Mutating a helical minibinder against the glutaredoxin-like protein PA3033

A phenylalanine, the second of an adjacent pair in a loop, is the landmark of this site on PA3033, a glutaredoxin-like domain-containing protein from Actinomycetota. Nearby lie a histidine and a leucine at the start of a helix, along with several acidic side chains. All the structures here are predicted, and every outcome comes from scoring their interfaces, with nothing measured.

Target sequence: MKIVIYGKPGCHLCDDARAVLERVGAPFEEIDITTDDALHAAYLERIPVIAIDGEEHFEFFVDEAALRALLSKVALDEDRRARSHGG

Starting binder sequence: NEELEELERKAEELYERLKRDEKSRKVVARIYKPFRSFFRQIRRGGEVDEKLVADLLEIVQRMIDRHKVDEEEREFVDIMYEFLRKMIKELQQ

Backbone model:
């Protein structure tokens, strides 16, 4: 499970999203969209964007309860796949 | 707050009308996204302060600057700006 925040320096919405992820305790990476022209063009009007395993799930605000529920589902799906291999 | 609830209702009514227009549909859907996200944040009791609202205003302004809006779309934008501006005033109190 890989969590990524797309954002930029000076973005208060991005700081707020980071704080939610830190409270949840989920490891994540941040991508600064200003370092790449293609990222900047794709994300400037959308930040922060939170992607989990390459799928975008949140824009602008992160609902902490929704995030916790989503991470639990992803963990359960990973367990189901592991059991299918063993089974 | 009664004034904010009225502005939200007007914005939603205009959005529903404008999205029936093939020309306006994609533009207003794009511009409405930060506004709808903000509404959800408030309804869930999530954190909101003036810096967050100011960032939303900046995002909406960039969208407007890029997507040359017509007169009907402008009315929708004006309501969204009025709502966000009033929110900043209330958060400063």
């Amino acid at each position: 499970m890989k969590i990524v925040i797309y954002g930029k320096p000076g973005c208060h919405l991005c700081d707020d999203a980071r704080a939610v992820l830190e409270r949840v305790g989920a490891p994540f990476e941040e991508i600064d969209i200003t370092t790449d022209d293609a990222l900047h063009a794709a994300y400037l009007e959308r930040i922060p964007v939170i992607a989990i395993d390459g799928e975008e799930h949140f824009e602008f605000f992160v609902d902490e309860a929704a995030l916790r529920a989503l991470l639990s589902k992803v963990a359960l799906d990973e367990d189901r796949r592991a059991r299918s291999h063993g089974g | 707050n009664e004034e904010l609830e009225e502005l939200e209702r007007k914005a939603e009514e205009l959005y529903e009308r404008l999205k029936r227009d093939e020309k306006s549909r994609k533009v207003v859907a794009r511009i409405y996204k930060p506004f709808r996200s903000f509404f959800r944040q408030i309804r869930r009791g999530g954190e909101v302060d003036e810096k967050l609202v100011a960032d939303l205003l900046e995002i909406v302004q960039r969208m407007i600057d890029r997507h040359k809006v017509d007169e009907e779309e402008r009315e929708f934008v004006d309501i969204m700006y009025e709502f966000l501006r009033k929110m900043i005033k209330e958060l400063q109190q």

The binder has 93 residues and presents its second and third helices to the target. Helix 2 runs along the target's E59, F60, the landmark F61 and D63. Helix 3 reaches from the target's H12 and L13 across to its L44 and E45. Each round makes a mutation in the current lead, initially the starting design, and is compared with that lead.

1. The run begins with F38M in helix 2, where the binder's phenylalanine rests against the target's F61. The calculation strongly disfavors the mutation, and the variant cannot be placed reliably on the target. Methionine is also hydrophobic, so the loss probably concerns shape: a flexible chain is a poor copy of a broad, rigid ring.

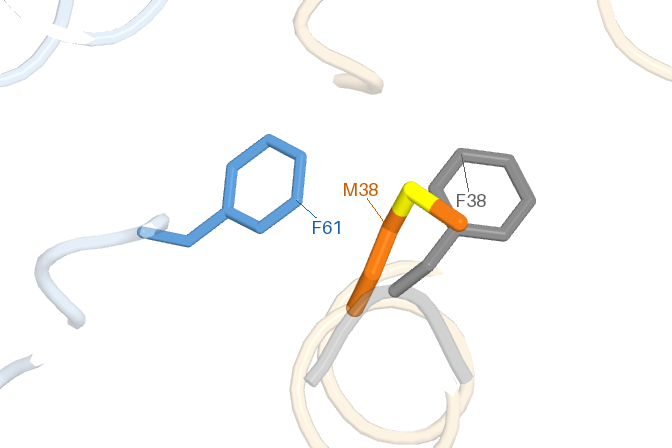
F38M beside target F61, with the variant laid onto the earlier pose; in the close-ups the old side chain is gray, the new one orange and target residues blue. Only one of the repeated predictions is pictured each time, with dashes for its possible hydrogen bonds; the description keeps to bonds found in a majority of the models.

2. I59Q puts an amide in helix 3, in place of an isoleucine that touches the target's E45 and F60. The score is essentially unchanged, and the lead keeps I59. The glutamine gives up F60, lies against E45 and I47, and hydrogen bonds to the target backbone at R46 and I47. These polar contacts seem to repay the lost hydrophobic one and no more, perhaps because an amide must shed water to make them.

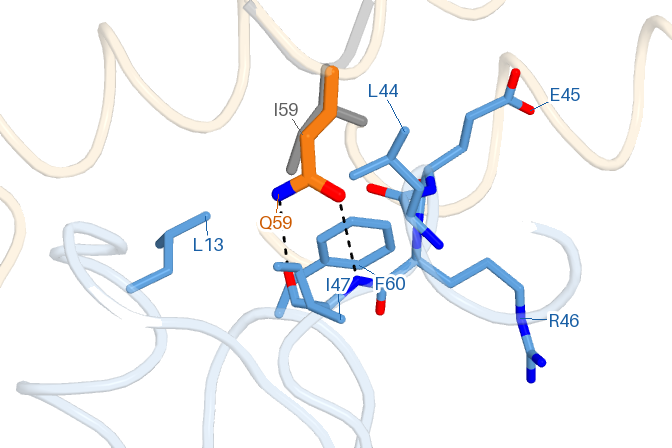
I59Q among target residues L13, L44, E45, R46, I47 and F60.

3. The binder's Q41, a turn along from F38, also leans on the target's F61, and Q41V shortens it to a branched hydrocarbon. This is expected to be a much weaker binder, with no dependable binding geometry. Valine may lack the reach to cover the ring, and its branching near the backbone makes it less comfortable in a helix. An aromatic neighbor does not guarantee that a more hydrophobic residue will fit.

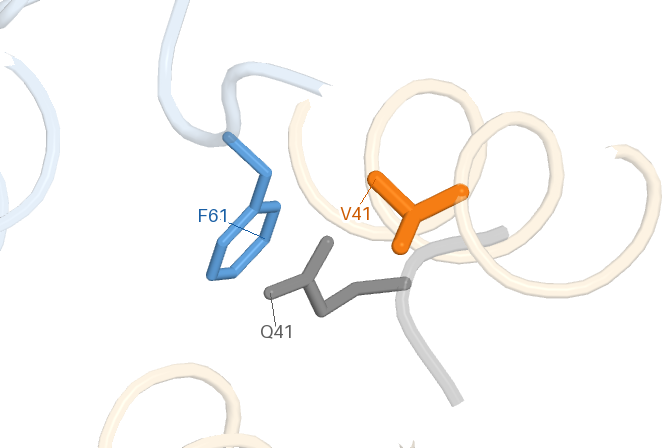
Q41V next to the target's F61.

4. D55E adds a methylene to a helix 3 aspartate that nestles against the target's H12 and L13, hydrogen bonding to the backbone of both and to the histidine side chain. The mutation is predicted to destabilize the complex severely, and the binder's position becomes uncertain. The first turn of a helix exposes backbone NH groups, which make a natural seat for a carboxylate. Glutamate keeps the charge but presumably carries it beyond that seat.

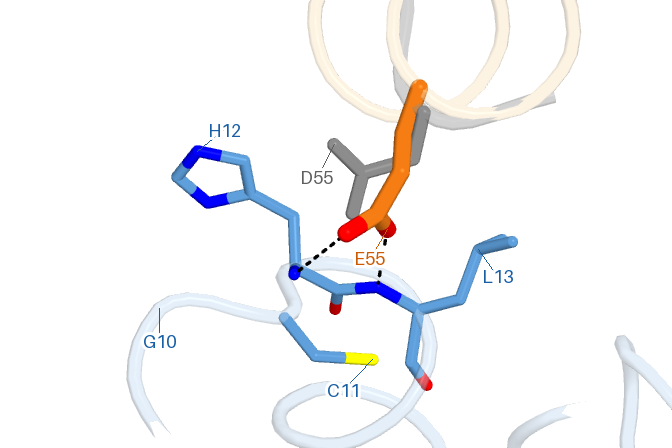
D55E with target residues G10, C11, H12 and L13.

5. Next door, the binder's L56 touches the target's L13, F60 and F61, and L56M exchanges it for an unbranched side chain of similar size. The variant is far inferior by the score and yields no trustworthy model of the complex. Leucine's compact, forked end probably fits between these hydrophobic residues in a way that a longer, more mobile chain cannot.

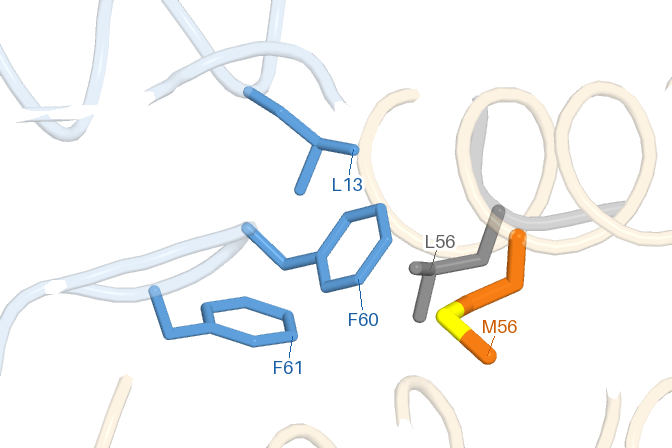
L56M laid onto the earlier pose, with target L13, F60 and F61.

6. F38L replaces the binder's ring against target F61 with a branched aliphatic group. The calculation disfavors it, though less heavily than methionine. The binder adopts a different pose, in which L38 has no persistent contact with the target. Hydrophobicity alone again falls short, suggesting that the ring helps to set how helix 2 sits.

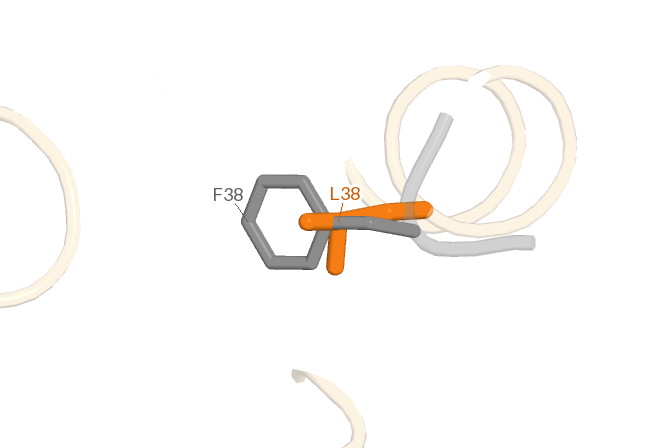
F38L with the old binder laid onto the new pose, where no target residue is close enough to be drawn.

7. K51E reverses the charge of a helix 3 lysine that lies against the target's H12. The predicted complex is greatly destabilized, and no convincing placement emerges. An acid here may be repelled by the target's D16, a turn beyond H12, or by the binder's own D55. Without a reliable structure, both ideas remain conjecture.

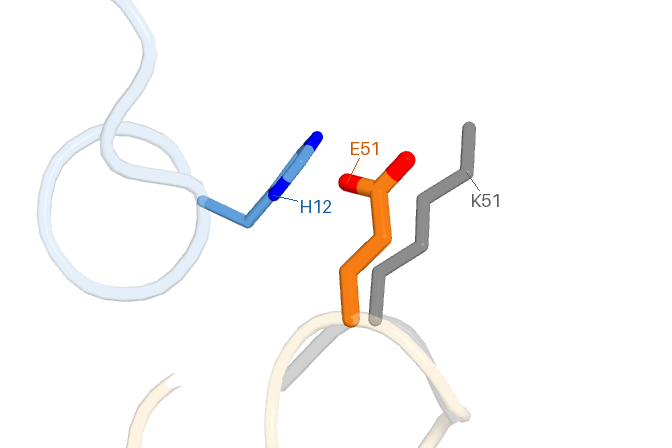
K51E beside target H12, with the variant laid onto the earlier pose.

8. K51D tries the shorter acid in place of the same lysine beside target H12. It is inferior by the score, although the drop is smaller than with glutamate. The aspartate still touches H12, so simply keeping that contact is not enough. Both results fit a preference for positive over negative charge here, but the contacts do not explain why aspartate costs less.

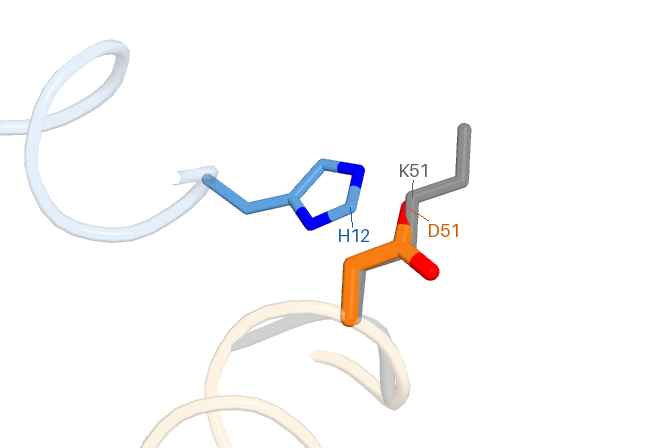
K51D against the target's H12.

9. With F38Q, the binder's aromatic partner for target F61 becomes a polar amide. The result is expected to be a far weaker binder, and its orientation on the target is unresolved. Methionine, leucine and glutamine all lose ground at this position, and the simplest inference is that none supplies the bulk and flat face of phenylalanine.

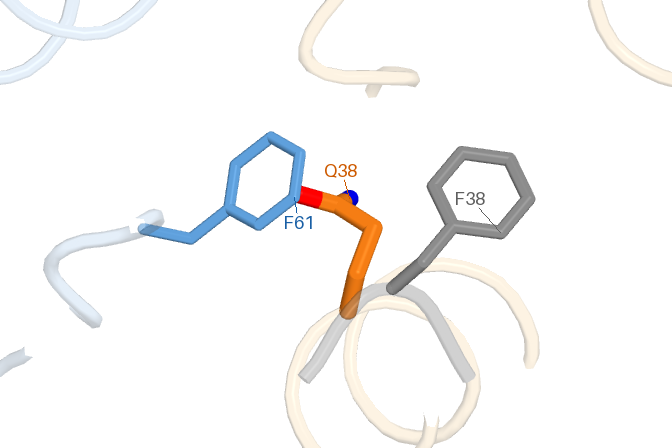
F38Q laid onto the earlier pose, next to target F61.

10. L56E introduces a carboxylate where the binder's leucine meets the target's L13, F60 and F61. It is heavily disfavored by the calculation, which finds no settled arrangement for the pair. Burying a charge among hydrophobic side chains is likely to be costly. Since uncharged methionine also does badly, the position appears to need leucine's shape as well as its nonpolar character.

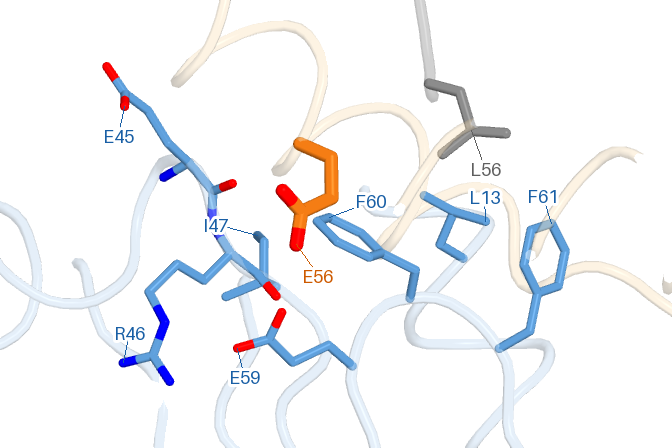
L56E laid onto the earlier pose, with target L13, E45, R46, I47, E59, F60 and F61.

11. D55N keeps the size of the binder's aspartate, which hydrogen bonds to target H12 and L13, but removes its charge. The score rates it far inferior, and the docking is again unreliable. Asparagine swaps an acceptor oxygen for a donor NH2, a poor match for backbone NH groups. Taken with D55E, this suggests that the site needs both the negative charge and the short reach.

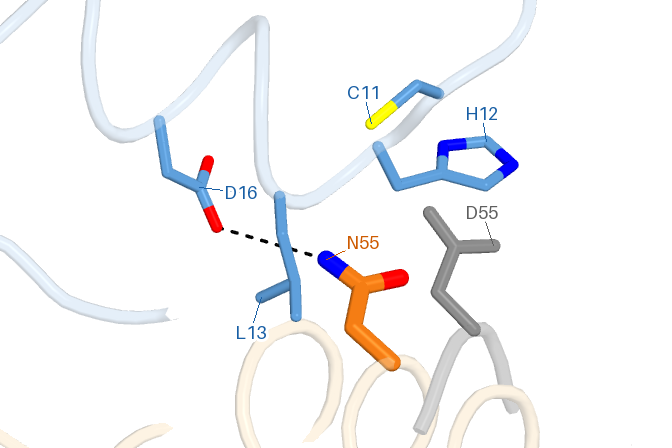
D55N with target residues C11, H12, L13 and D16.

12. The binder's E47, in the loop between helices 2 and 3, only grazes the target's D16 and F61, and E47P makes it a proline. A large destabilization is predicted, with no well-defined complex. Such faint contacts hardly account for it. Proline restricts the backbone and removes an NH group, so it may distort the loop that positions the binding helices.

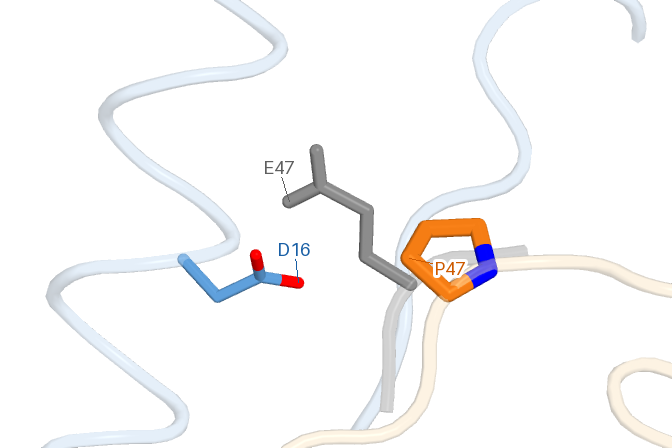
E47P near target D16, with the variant laid onto the earlier pose.

13. S37A removes the hydroxyl from a helix 2 serine that touches the target's F60 and hydrogen bonds to the backbone of its E59. The calculation favors this variant, and it becomes the current lead. Alanine keeps the F60 contact without the hydrogen bond, while the binder's L52 loses touch with target F61. A methyl group probably suits the aromatic surface better, and alanine is the better helix former. The serine's hydrogen bond may have been worth little more than the water it displaced.

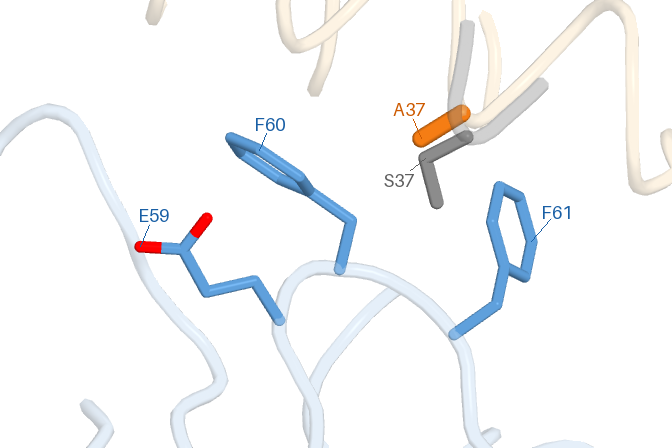
S37A beside the target's E59, F60 and F61.

14. On the lead carrying A37, M63I alters a helix 3 methionine that lies along the target's E45. This is expected to be a stronger binder, and the current lead now carries both mutations. Isoleucine touches the same glutamate, and the only new contact brings the binder's K33 near the target's R46, a pairing of like charges. The contacts therefore do not explain the gain. Possibly the stiffer side chain gives up less freedom when it settles against the glutamate's aliphatic stem.

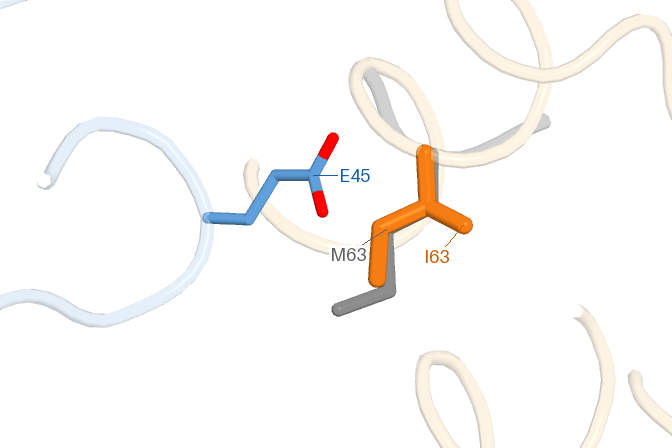
M63I against the target's E45.

15. In this lead the binder's L52 covers the target's H12 and L13, and L52Q makes it polar. The mutation is predicted to destabilize the complex greatly, leaving the binding mode in doubt. An amide presumably covers L13 poorly, and it may also remove some hydrophobic shelter from the hydrogen bonds of the binder's D55.

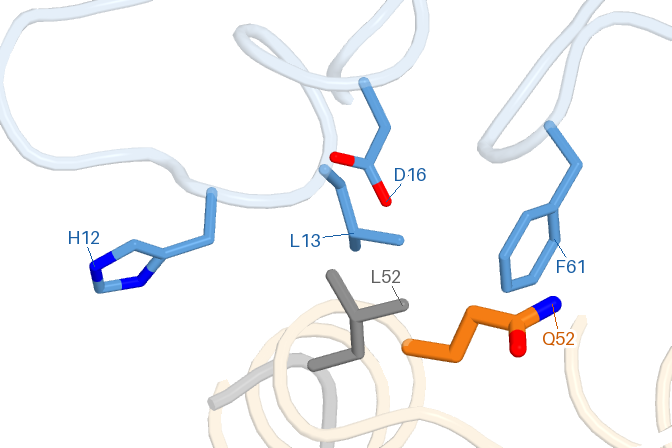
L52Q laid onto the earlier pose, with target H12, L13, D16 and F61.

16. Q41H offers an imidazole ring in place of the binder's glutamine against target F61. The variant is far inferior by the score. Histidine still touches F61, but contacts shift elsewhere. The binder's A37 gains target F61 and its R66 settles against target E45, while its R62 approaches the like-charged target K8. The binder's F38 loses the contact with L13 that it has in the lead, and L52 loses H12. With the valine result, this suggests that a slender, flexible side chain fits here, whereas bulk close to the backbone disturbs the helices' seating.

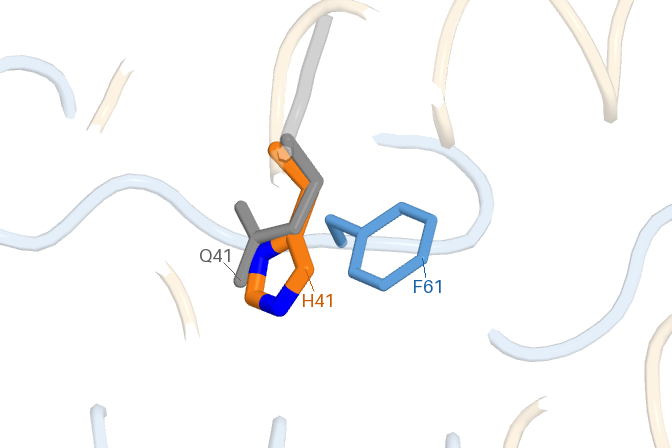
Q41H next to the target's F61.

17. L91V trims a leucine in the binder's helix 4 that has no lasting contact with the target. The calculation is indifferent, and the lead keeps L91. Valine is likewise out of contact, as one would expect for a conservative change away from the interface.

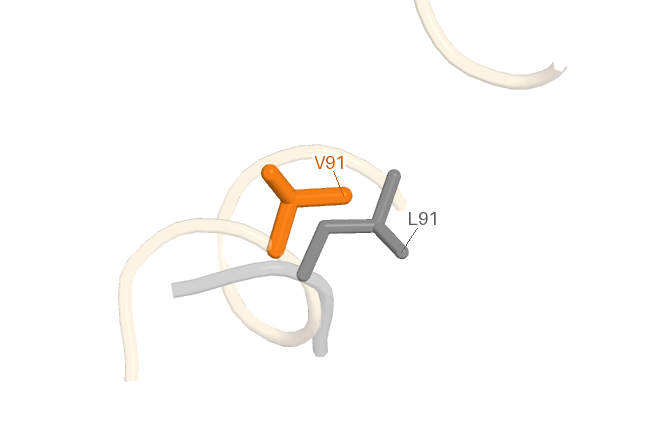
L91V, with no target residue close enough to be drawn.

18. G45K adds a long, charged side chain to the binder's loop after helix 2, at a glycine that makes no regular contact with the target. It is strongly disfavored by the calculation. The lysine does not engage the target either, although the binder's A37 picks up target F61 and its R66 comes to rest against target E45. Both shifts also accompany Q41H, so added contacts need not mean a better fit. They do not explain the loss, but glycine may allow a backbone turn that lysine would strain.

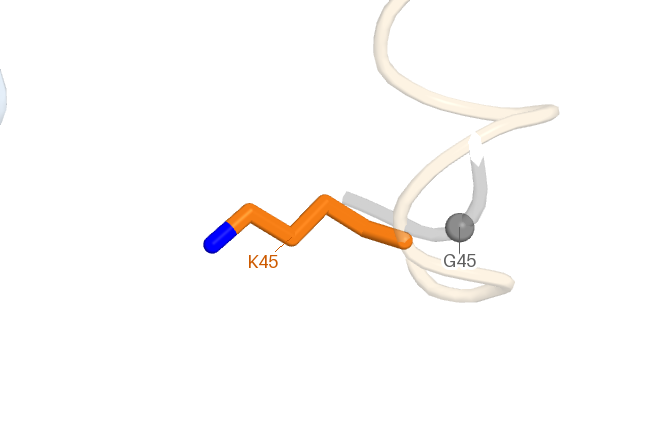
G45K, with no target residue near enough to be shown.

The best design of the run carries S37A and M63I. It is expected to be a much stronger binder than the starting design, and its interface is predicted with confidence.

Final binder sequence: NEELEELERKAEELYERLKRDEKSRKVVARIYKPFRAFFRQIRRGGEVDEKLVADLLEIVQRIIDRHKVDEEEREFVDIMYEFLRKMIKELQQ

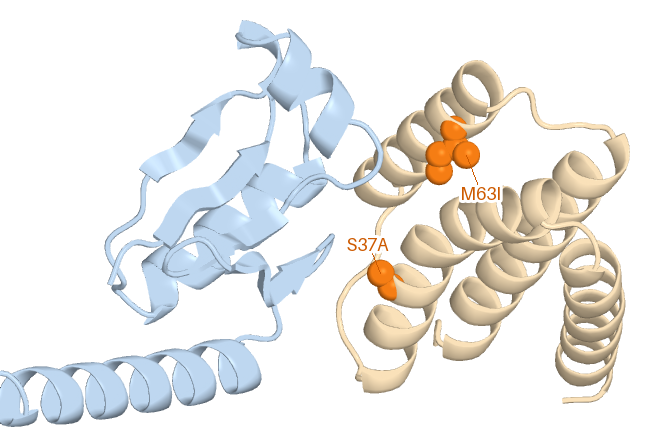
The whole final complex, with the target pale blue, the binder pale orange and the side chains that differ from the start as orange spheres.

Against the target's L13, F60 and F61, the predictions favor closely fitted side chains on the binder: an aromatic ring at 38, a slender glutamine at 41 and a small alanine at 37. They favor leucine at 52, and also at 56, although that residue's direct contacts are no longer evident in the final model. At the target's H12 and L13 they favor aspartate at binder position 55, with lysine preferred to an acid at 51.

Beside the target's E45, isoleucine is favored over methionine at binder position 63, while 59 accepts isoleucine or glutamine. The final model also has salt bridges from binder R30 and R66 to target E45, from K33 to E59 and from R44 to D63, though no round mutates those residues.

The predictions argue against polar replacements for the binder's F38, L52 and L56, and against even conservative swaps at F38, D55 and L56. They also favor leaving G45 and E47 in place in the binder's connecting loop, which seems to matter despite scarcely meeting the target.